The target was an HK97 gp10 family phage protein from Negativicutes, or possibly one domain of it. The site was a surface of helices, strands and loops, with hydrophobic side chains set among charged ones.

Target sequence: MGMHFGGFDAFDERLAKIEEQGARKMNQFVAQEAEVIRGKVQNNTPVRKVNGGRLKGGWKRSRAVQGKAVVYNNVEYAAHVEYGHRTRGGKGFVKGSKMLHRGMLQAEKTFRDDADTIIKAVLDE

Starting minibinder, 72 residues: MSEEEKFEERLKKLLKKLAEQVEIEFNGNGPAGGEEAKLIEEVKERFKEEAIEVLEKRLEELKEEVKKEEKK

Predicted starting complex, target first:
């Protein structure tokens, strides 16, 4: 006697339910992970005396749609702060903050546990 | 192929499809760094791999739960 799942039609119904709710749960997961990344990057972003936190406050997240969300910053000098740049006058080099790089690595540390939670929620509903 | 194996195959295919739809992207002004693009792609691939691993582990747990109930 093999494993019984209450008949074939019952399993088809469960699979349909998982597919329907799974897309919603995966959007929740993407929004959650995108916000973790945005927060970590924001925390890593330096605040300059002149700018008063414009760069730090510029990290944004799109709405999660069809399993996709975007973390972005439209402040025109964000890349120079991330990667580094030459000083005014050209005499030296300012080492990059790598706030985005470090933020992504920090968010990665909780990614597996968060994925486990959402997958369990999809399968248990 | 048993009905259990057919169910497992369909469930794996469904969840793999769902995991493949998950995307996280980063945009910024200025020159895009190749290093950031690589990191983004690595995170996407790692998510897919980890979701599949978690799925397979959870599926095995469900199979054991059903076996335990059948003994009662």
């Amino acid at each position: 006697m093999g494993m019984h799942f209450g008949g074939f039609d019952a399993f088809d119904e469960r699979l349909a339910k998982i597919e329907e709710q799974g897309a919603r749960k995966m959007n929740q997961f993407v929004a959650q992970e995108a916000e973790v990344i945005r927060g970590k990057v924001q925390n890593n972003t330096p605040v300059r005396k002149v700018n008063g936190g414009r760069l730090k406050g510029g990290w944004k997240r799109s709405r999660a749609v069809q399993g996709k969300a975007v973390v972005y910053n439209n402040v025109e000098y964000a890349a120079h702060v991330e990667y580094g740049h030459r000083t005014r006058g050209g005499k030296g080099f300012v080492k990059g903050s790598k706030m985005l790089h470090r933020g992504m690595l920090q968010a990665e540390k909780t990614f597996r546990d968060d994925a486990d939670t959402i997958i369990k929620a999809v399968l248990d509903e | 192929m048993s009905e259990e194996e057919k169910f497992e195959e369909r469930l794996k295919k469904l969840l793999k499809k769902l995991a493949e739809q998950v995307e996280i992207e980063f945009n910024g002004n200025g020159p895009a760094g190749g290093e950031e693009a690589k990191l983004i792609e690595e995170v996407k691939e790692r998510f897919k791999e980890e979701a599949i691993e978690v799925l397979e582990k959870r599926l095995e747990e469900l199979k054991e739960e059903v076996k335990k109930e059948e003994k009662k």

All structures were computed, and each change in binding reflects a model's assessment of the predicted interface rather than a measurement.

## Mutant 1: E50->L

As a result of E50->L, predicted affinity was neither gained nor lost. The starting design could not be placed reliably on the target, and trading an acid for leucine in its second helix did not change that.

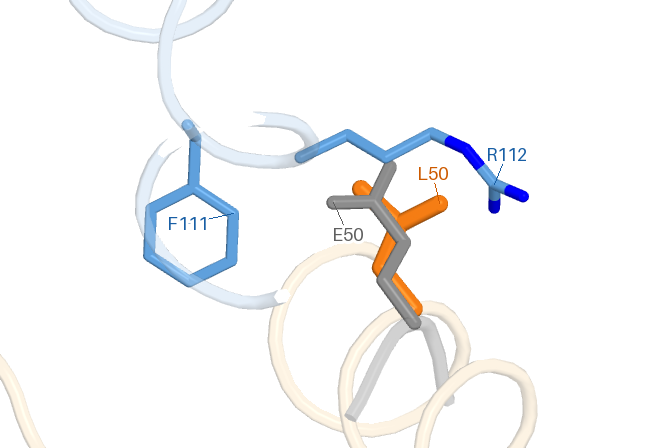
E50->L with target F111 and R112, showing the old side chain in gray, the new in orange and target residues in blue. Only one of the repeated predictions is pictured each time, with dashes for its possible hydrogen bonds; a bond that most other predictions lack is treated as absent in the text.

## Mutant 2: F7->W

When introduced into the starting design, F7->W had no appreciable effect on predicted binding. With a larger aromatic ring in the first helix, the binder's position remained uncertain.

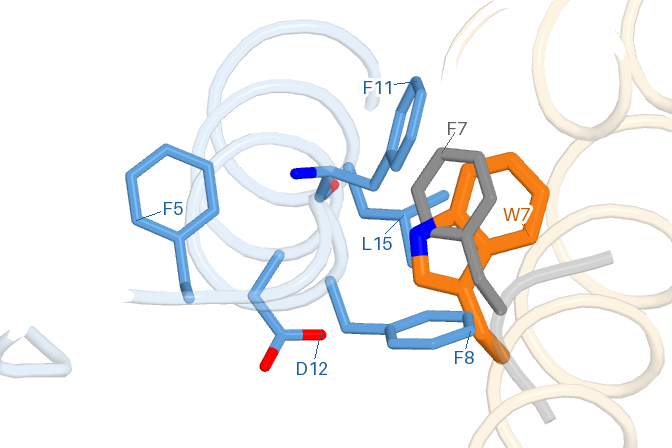
F7->W with target F5, F8, F11, D12 and L15.

## Mutant 3: N29->G

N29->G gave a modelled affinity that was conserved. Glycine removed a polar side chain from a binder loop and allowed more backbone freedom, but no dependable binding mode emerged.

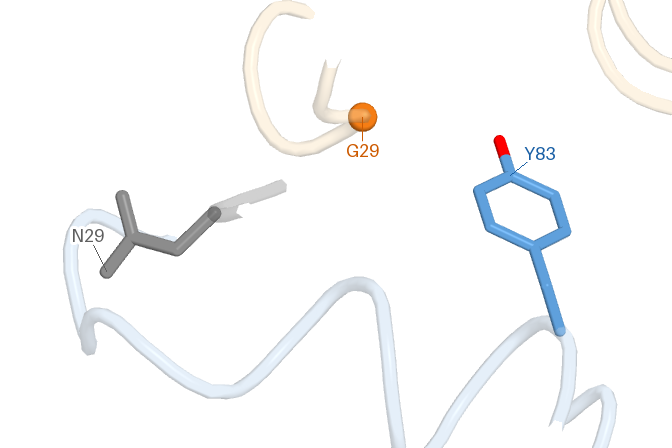
N29->G with target Y83, the old binder overlaid on the new pose.

## Mutant 4: E36->R

With E36->R, computed affinity stayed about level. The charge reversal in the second helix left the complex too uncertain to assign contacts.

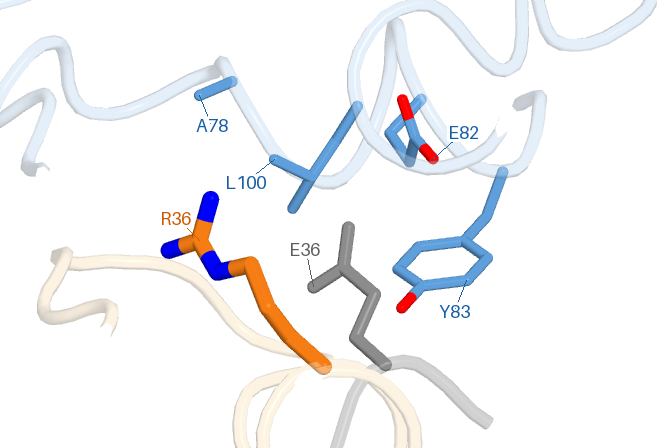
E36->R with target A78, E82, Y83 and L100.

## Mutant 5: V66->A

V66->A made little difference to predicted binding. Shortening this side chain late in the second helix did not settle the pose, and the starting design remained the running best.

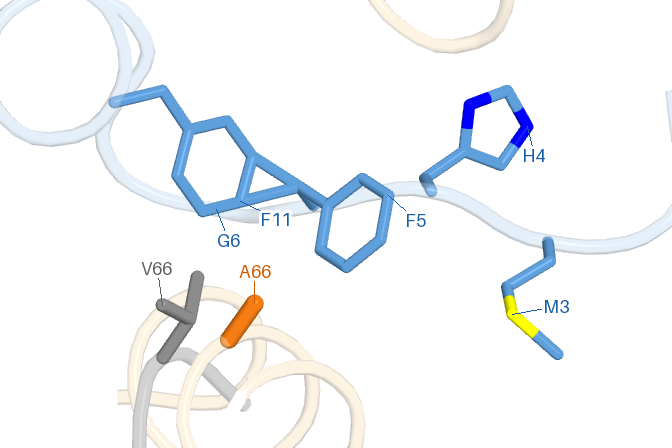
V66->A with target M3, H4, F5, G6 and F11.

## Mutant 6: L55->S

Introduced into the binder, L55->S gave an improved predicted affinity. The binder now took up a defined position, with S55 in its second helix grazing target I119. So faint a contact hardly explained the gain, though removing leucine's bulk may have let the helix settle against the target. This became the running best.

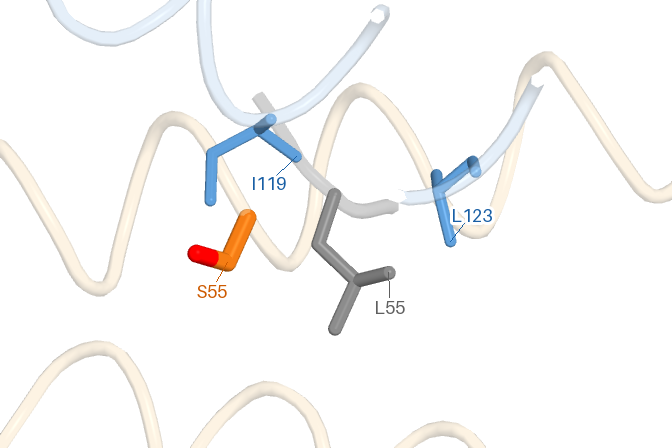
L55->S with target I119 and L123.

## Mutant 7: R10->M

As a result of R10->M, predicted affinity was essentially unchanged. In the binder's first helix, R10 had formed a salt bridge with target D12 and rested on L15. Methionine kept only the L15 contact, suggesting that the charge pair was dispensable. R10 was retained.

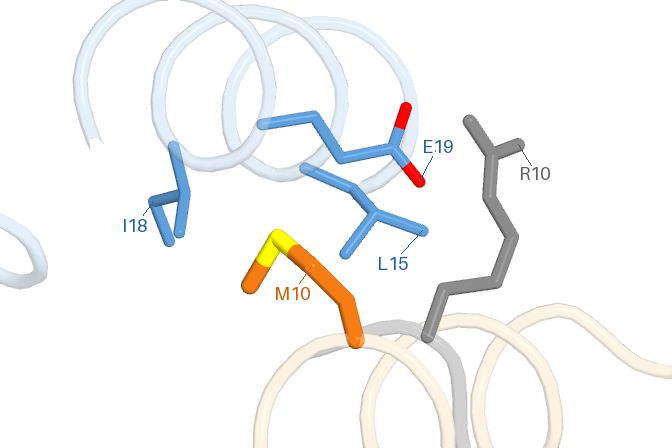
R10->M with target L15, I18 and E19, the old binder overlaid on the new pose.

## Mutant 8: V54->S

V54->S impaired predicted binding. Valine in the second helix had sat against target A115, D116 and I119, whereas the serine mutant could not be placed reliably. A small polar group probably covered this partly hydrophobic patch poorly, and V54 stayed.

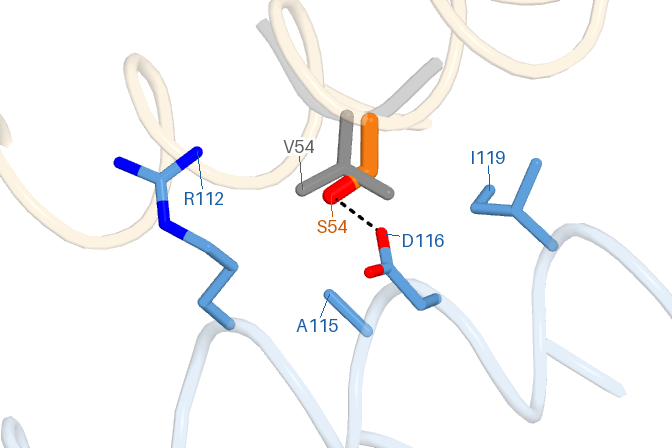
V54->S with target R112, A115, D116 and I119.

## Mutant 9: Q21->Y

Q21->Y gave a computed affinity similar to that of the running best. Glutamine, at the end of the first helix, had skimmed target Q66, G67 and K68. Tyrosine lay more firmly on G67, but binder E23 lost its backbone hydrogen bond to that residue. The two effects may have cancelled, and the mutation was not kept.

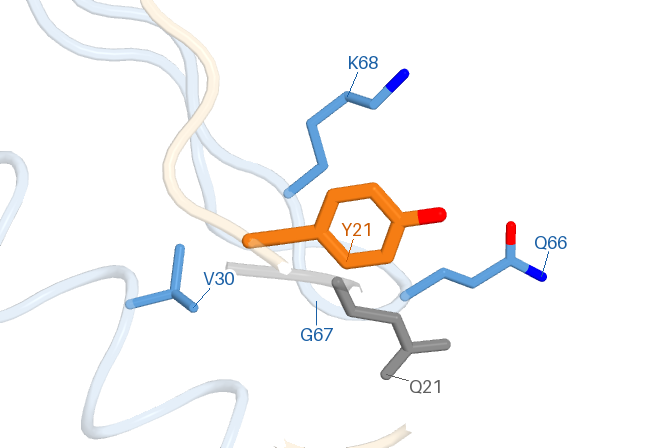
Q21->Y with target V30, Q66, G67 and K68, the old binder overlaid on the new pose.

## Mutant 10: V54->L

With V54->L, predicted affinity was lost. Valine's fit against target A115, D116 and I119 gave way to an uncertain pose, although leucine is also hydrophobic. Taken with the serine mutant, this suggested a need for a side chain both nonpolar and compact. Valine again stayed.

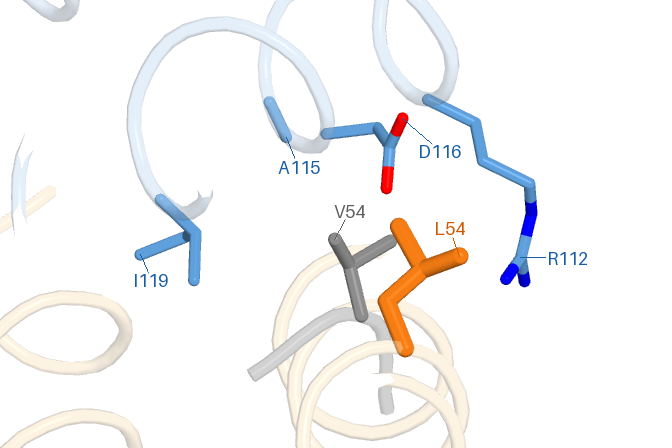
V54->L with target R112, A115, D116 and I119, the mutant overlaid on the earlier pose.

## Mutant 11: E3->L

When introduced near the binder's N-terminus, E3->L weakened predicted binding and was dropped. Glutamate had only brushed target F8 and F11, while leucine nestled against both rings. That pairing looked chemically favorable, so the contacts did not explain the loss.

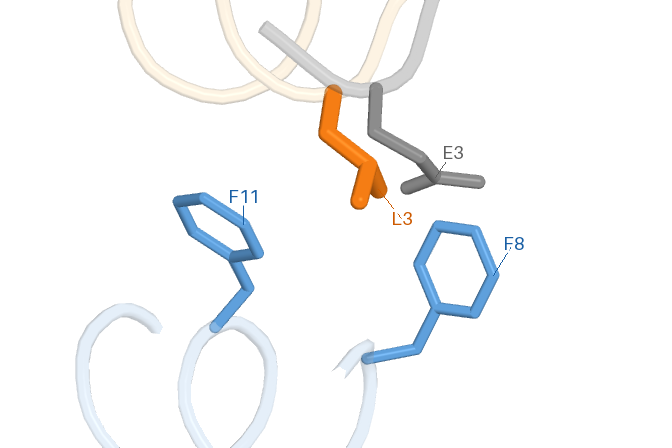
E3->L with target F8 and F11, the old binder overlaid on the new pose.

## Mutant 12: E50->R

E50->R gave a compromised modelled affinity. Glutamate had lain against target F111 and E108, despite sharing the latter's charge. Arginine might have relieved that repulsion, yet the binder lost its defined position. Its length or the positive charge of nearby target R112 may have interfered. E50 was kept.

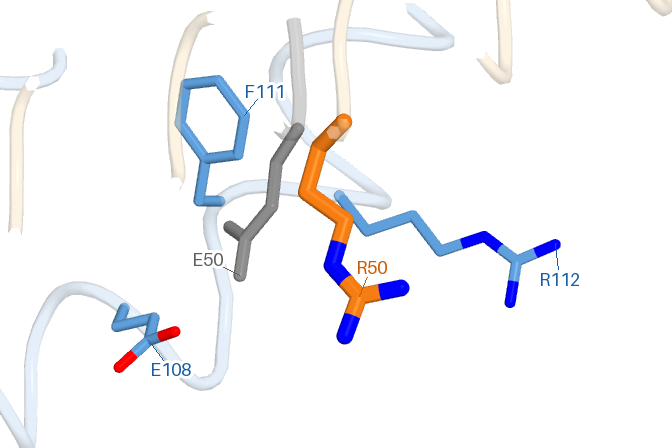
E50->R with target E108, F111 and R112.

## Mutant 13: K44->G

As a result of K44->G, predicted affinity fell. Lysine had made only glancing contact with target M104, but with glycine the pose became unreliable. Glycine tends to destabilize helices, so the cost may have arisen within the binder's second helix. The running best stood.

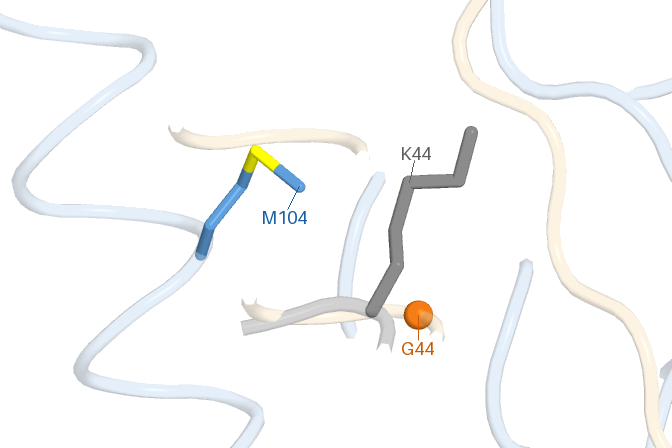
K44->G with target M104.

## Mutant 14: Q21->M

Q21->M improved predicted binding and was carried forward. Glutamine's light contacts with target Q66, G67 and K68 became equally light ones with G67 and K68. Elsewhere, binder L18 came to rest on target A23, while binder R58 lost a salt bridge to D116. Flexible, nonpolar methionine may have let the first helix seat itself in a way that glutamine and the rigid tyrosine had not.

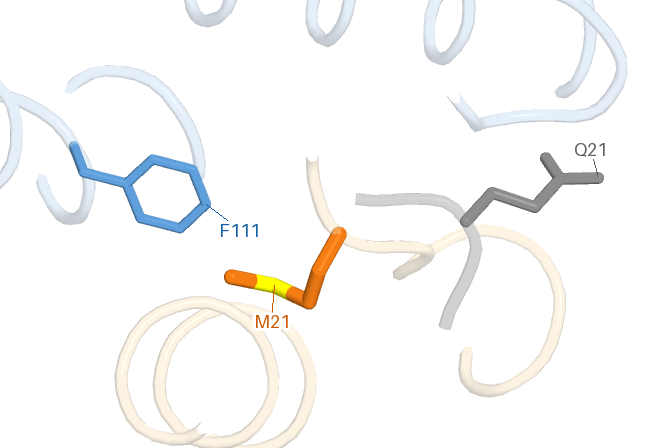
Q21->M with target F111, the old binder overlaid on the new pose.

## Mutant 15: L62->F

Introduced into the second helix, L62->F left predicted affinity about the same. Leucine had no consistent partner, whereas phenylalanine reached target R14 and L123. Binder V43 also met target L105, and the R58 salt bridge to D116 returned. However, binder L11, L18 and I40 parted from target L15, A23 and E82, respectively. The ring seemed to trade one set of contacts for another, and it was not adopted.

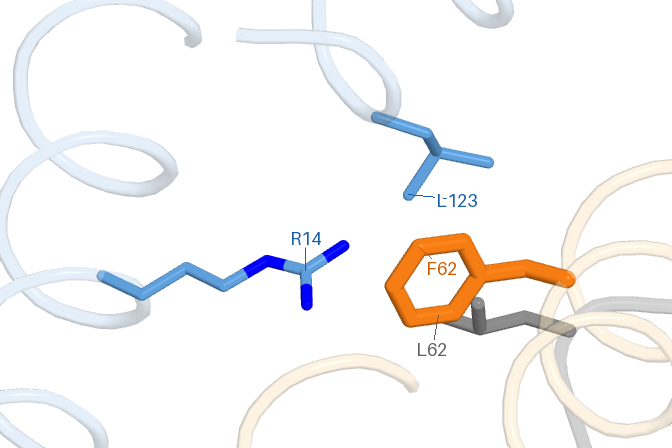
L62->F with target R14 and L123.

## Mutant 16: S55->E

With S55->E, predicted affinity dropped sharply. Serine had just reached target I119, and glutamate left the binder without a credible position. Since leucine had also fared worse than serine, this spot probably had little room, and a charge beside isoleucine may have added to the cost. S55 remained.

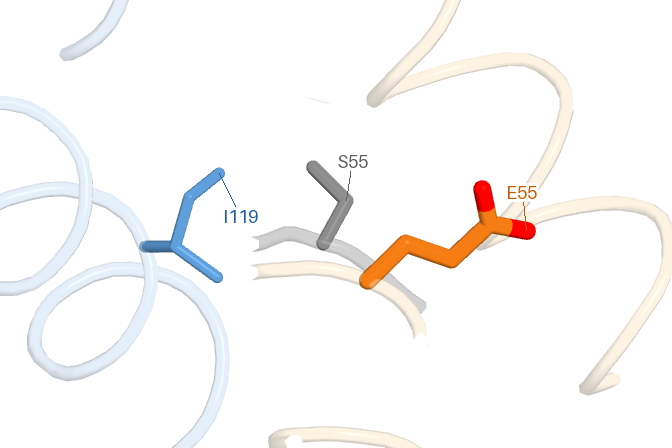
S55->E with target I119, the mutant overlaid on the earlier pose.

## Mutant 17: E23->N

When introduced into the binder's strand, E23->N strengthened predicted binding. Glutamate had made a backbone hydrogen bond with target A69. Asparagine kept it, restored the one to G67 and leaned on K68. Binder L14 gained contact with target L15, and M21 with A23 and M26, while binder F26, P31 and A37 lost W59, H80 and Y83, respectively. The shorter, neutral side chain may have helped the strands pair at this end. This became the running best.

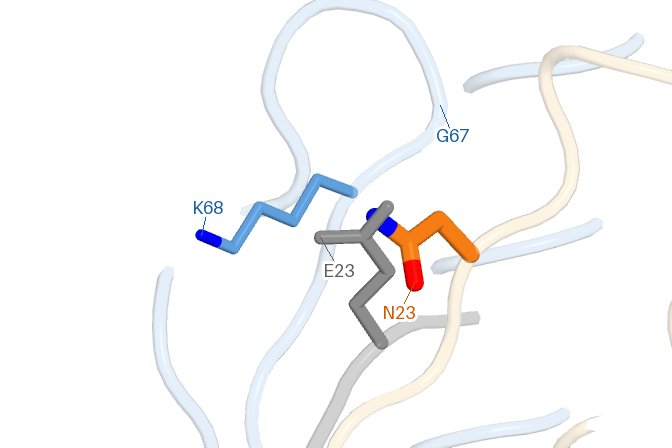
E23->N with target G67 and K68, the old binder overlaid on the new pose.

## Mutant 18: V43->I

V43->I gave a severely compromised predicted affinity and was discarded. Valine in the second helix had rested on target M104. Isoleucine reached L105 as well, but binder F7 lost target R14, and S55 lost I119. A single added methyl group may have levered the binder away from these distant contacts.

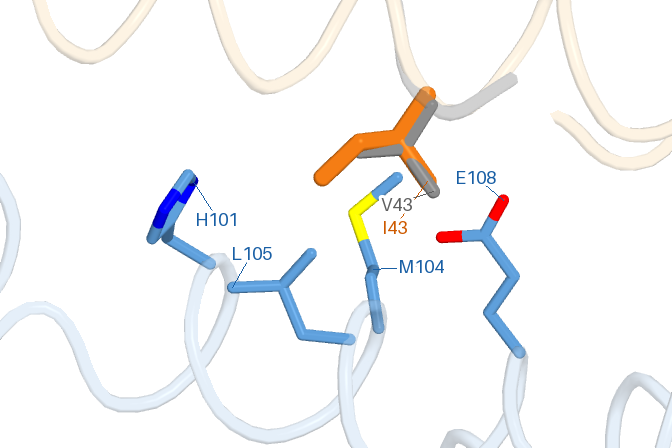
V43->I with target H101, M104, L105 and E108.

## Mutant 19: G28->L

As a result of G28->L, predicted affinity was gained. Glycine in the binder's strand had made no lasting contact, whereas leucine lodged among target W59, A79, E82, Y83 and L100, apparently filling a largely hydrophobic pocket. Neighboring binder N29 gained a backbone hydrogen bond with target N73 and contacts with N74 and V75. These gains seemed to outweigh the loss of binder E25's salt bridge to K68 and L62's contact with L123. The mutation was kept.

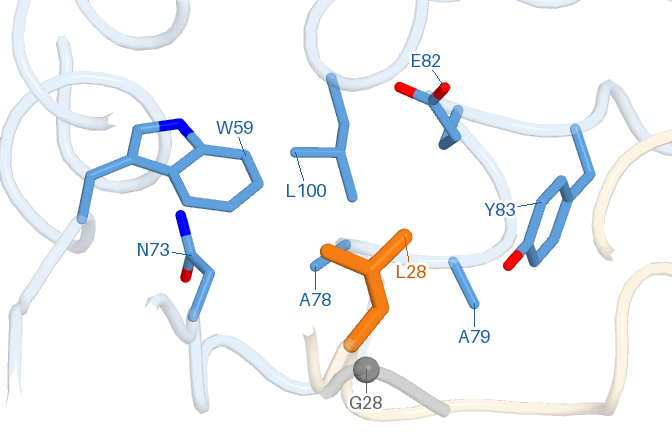
G28->L with target W59, N73, A78, A79, E82, Y83 and L100.

## What the predictions favored

The best design overall carried L55->S, Q21->M, E23->N and G28->L. Its predicted binding was far better than the start's, and its interface was modelled with confidence.

Final sequence: MSEEEKFEERLKKLLKKLAEMVNIEFNLNGPAGGEEAKLIEEVKERFKEEAIEVSEKRLEELKEEVKKEEKK

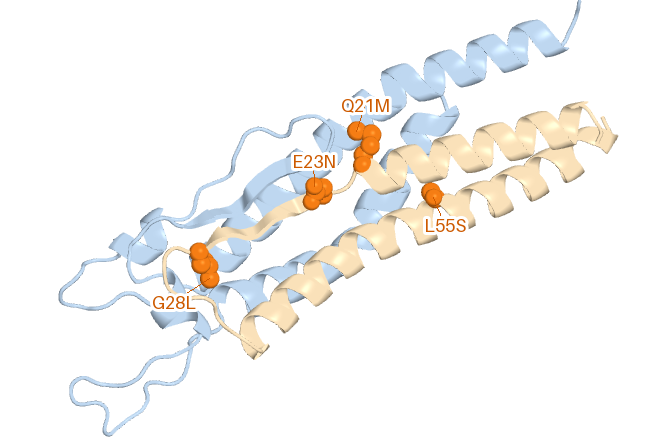
The final complex, with the target pale blue, the binder pale orange and side chains differing from the start as orange spheres.

The predictions favored a binder strand paired with the target's, with backbone hydrogen bonds from N23, E25, N27 and N29 to target G67, A69, V71 and N73. Neutral asparagine suited binder position 23. Hydrophobic side chains anchored this strand: I24 and F26 against target I37, and L28 in the pocket by W59, Y83 and L100.

Two binder helices supplied further, mostly nonpolar contacts. In the first, F7, L11, L14, L18 and a flexible M21 covered target F11, L15, I18, A23 and M26. In the second, I40, V43 and F47 gathered around target M104. Binder R46 and E53 formed salt bridges with target E108 and R112, although these were not tested by mutation.

Close fit along the second helix appeared especially important, with valine preferred at binder positions 43 and 54 and a small serine at 55. The predictions argued against extra bulk at those three positions, serine at 54, glycine at 44, arginine at 50 and leucine at 3. Added local contact was no guarantee of better predicted binding, particularly when it cost contacts elsewhere.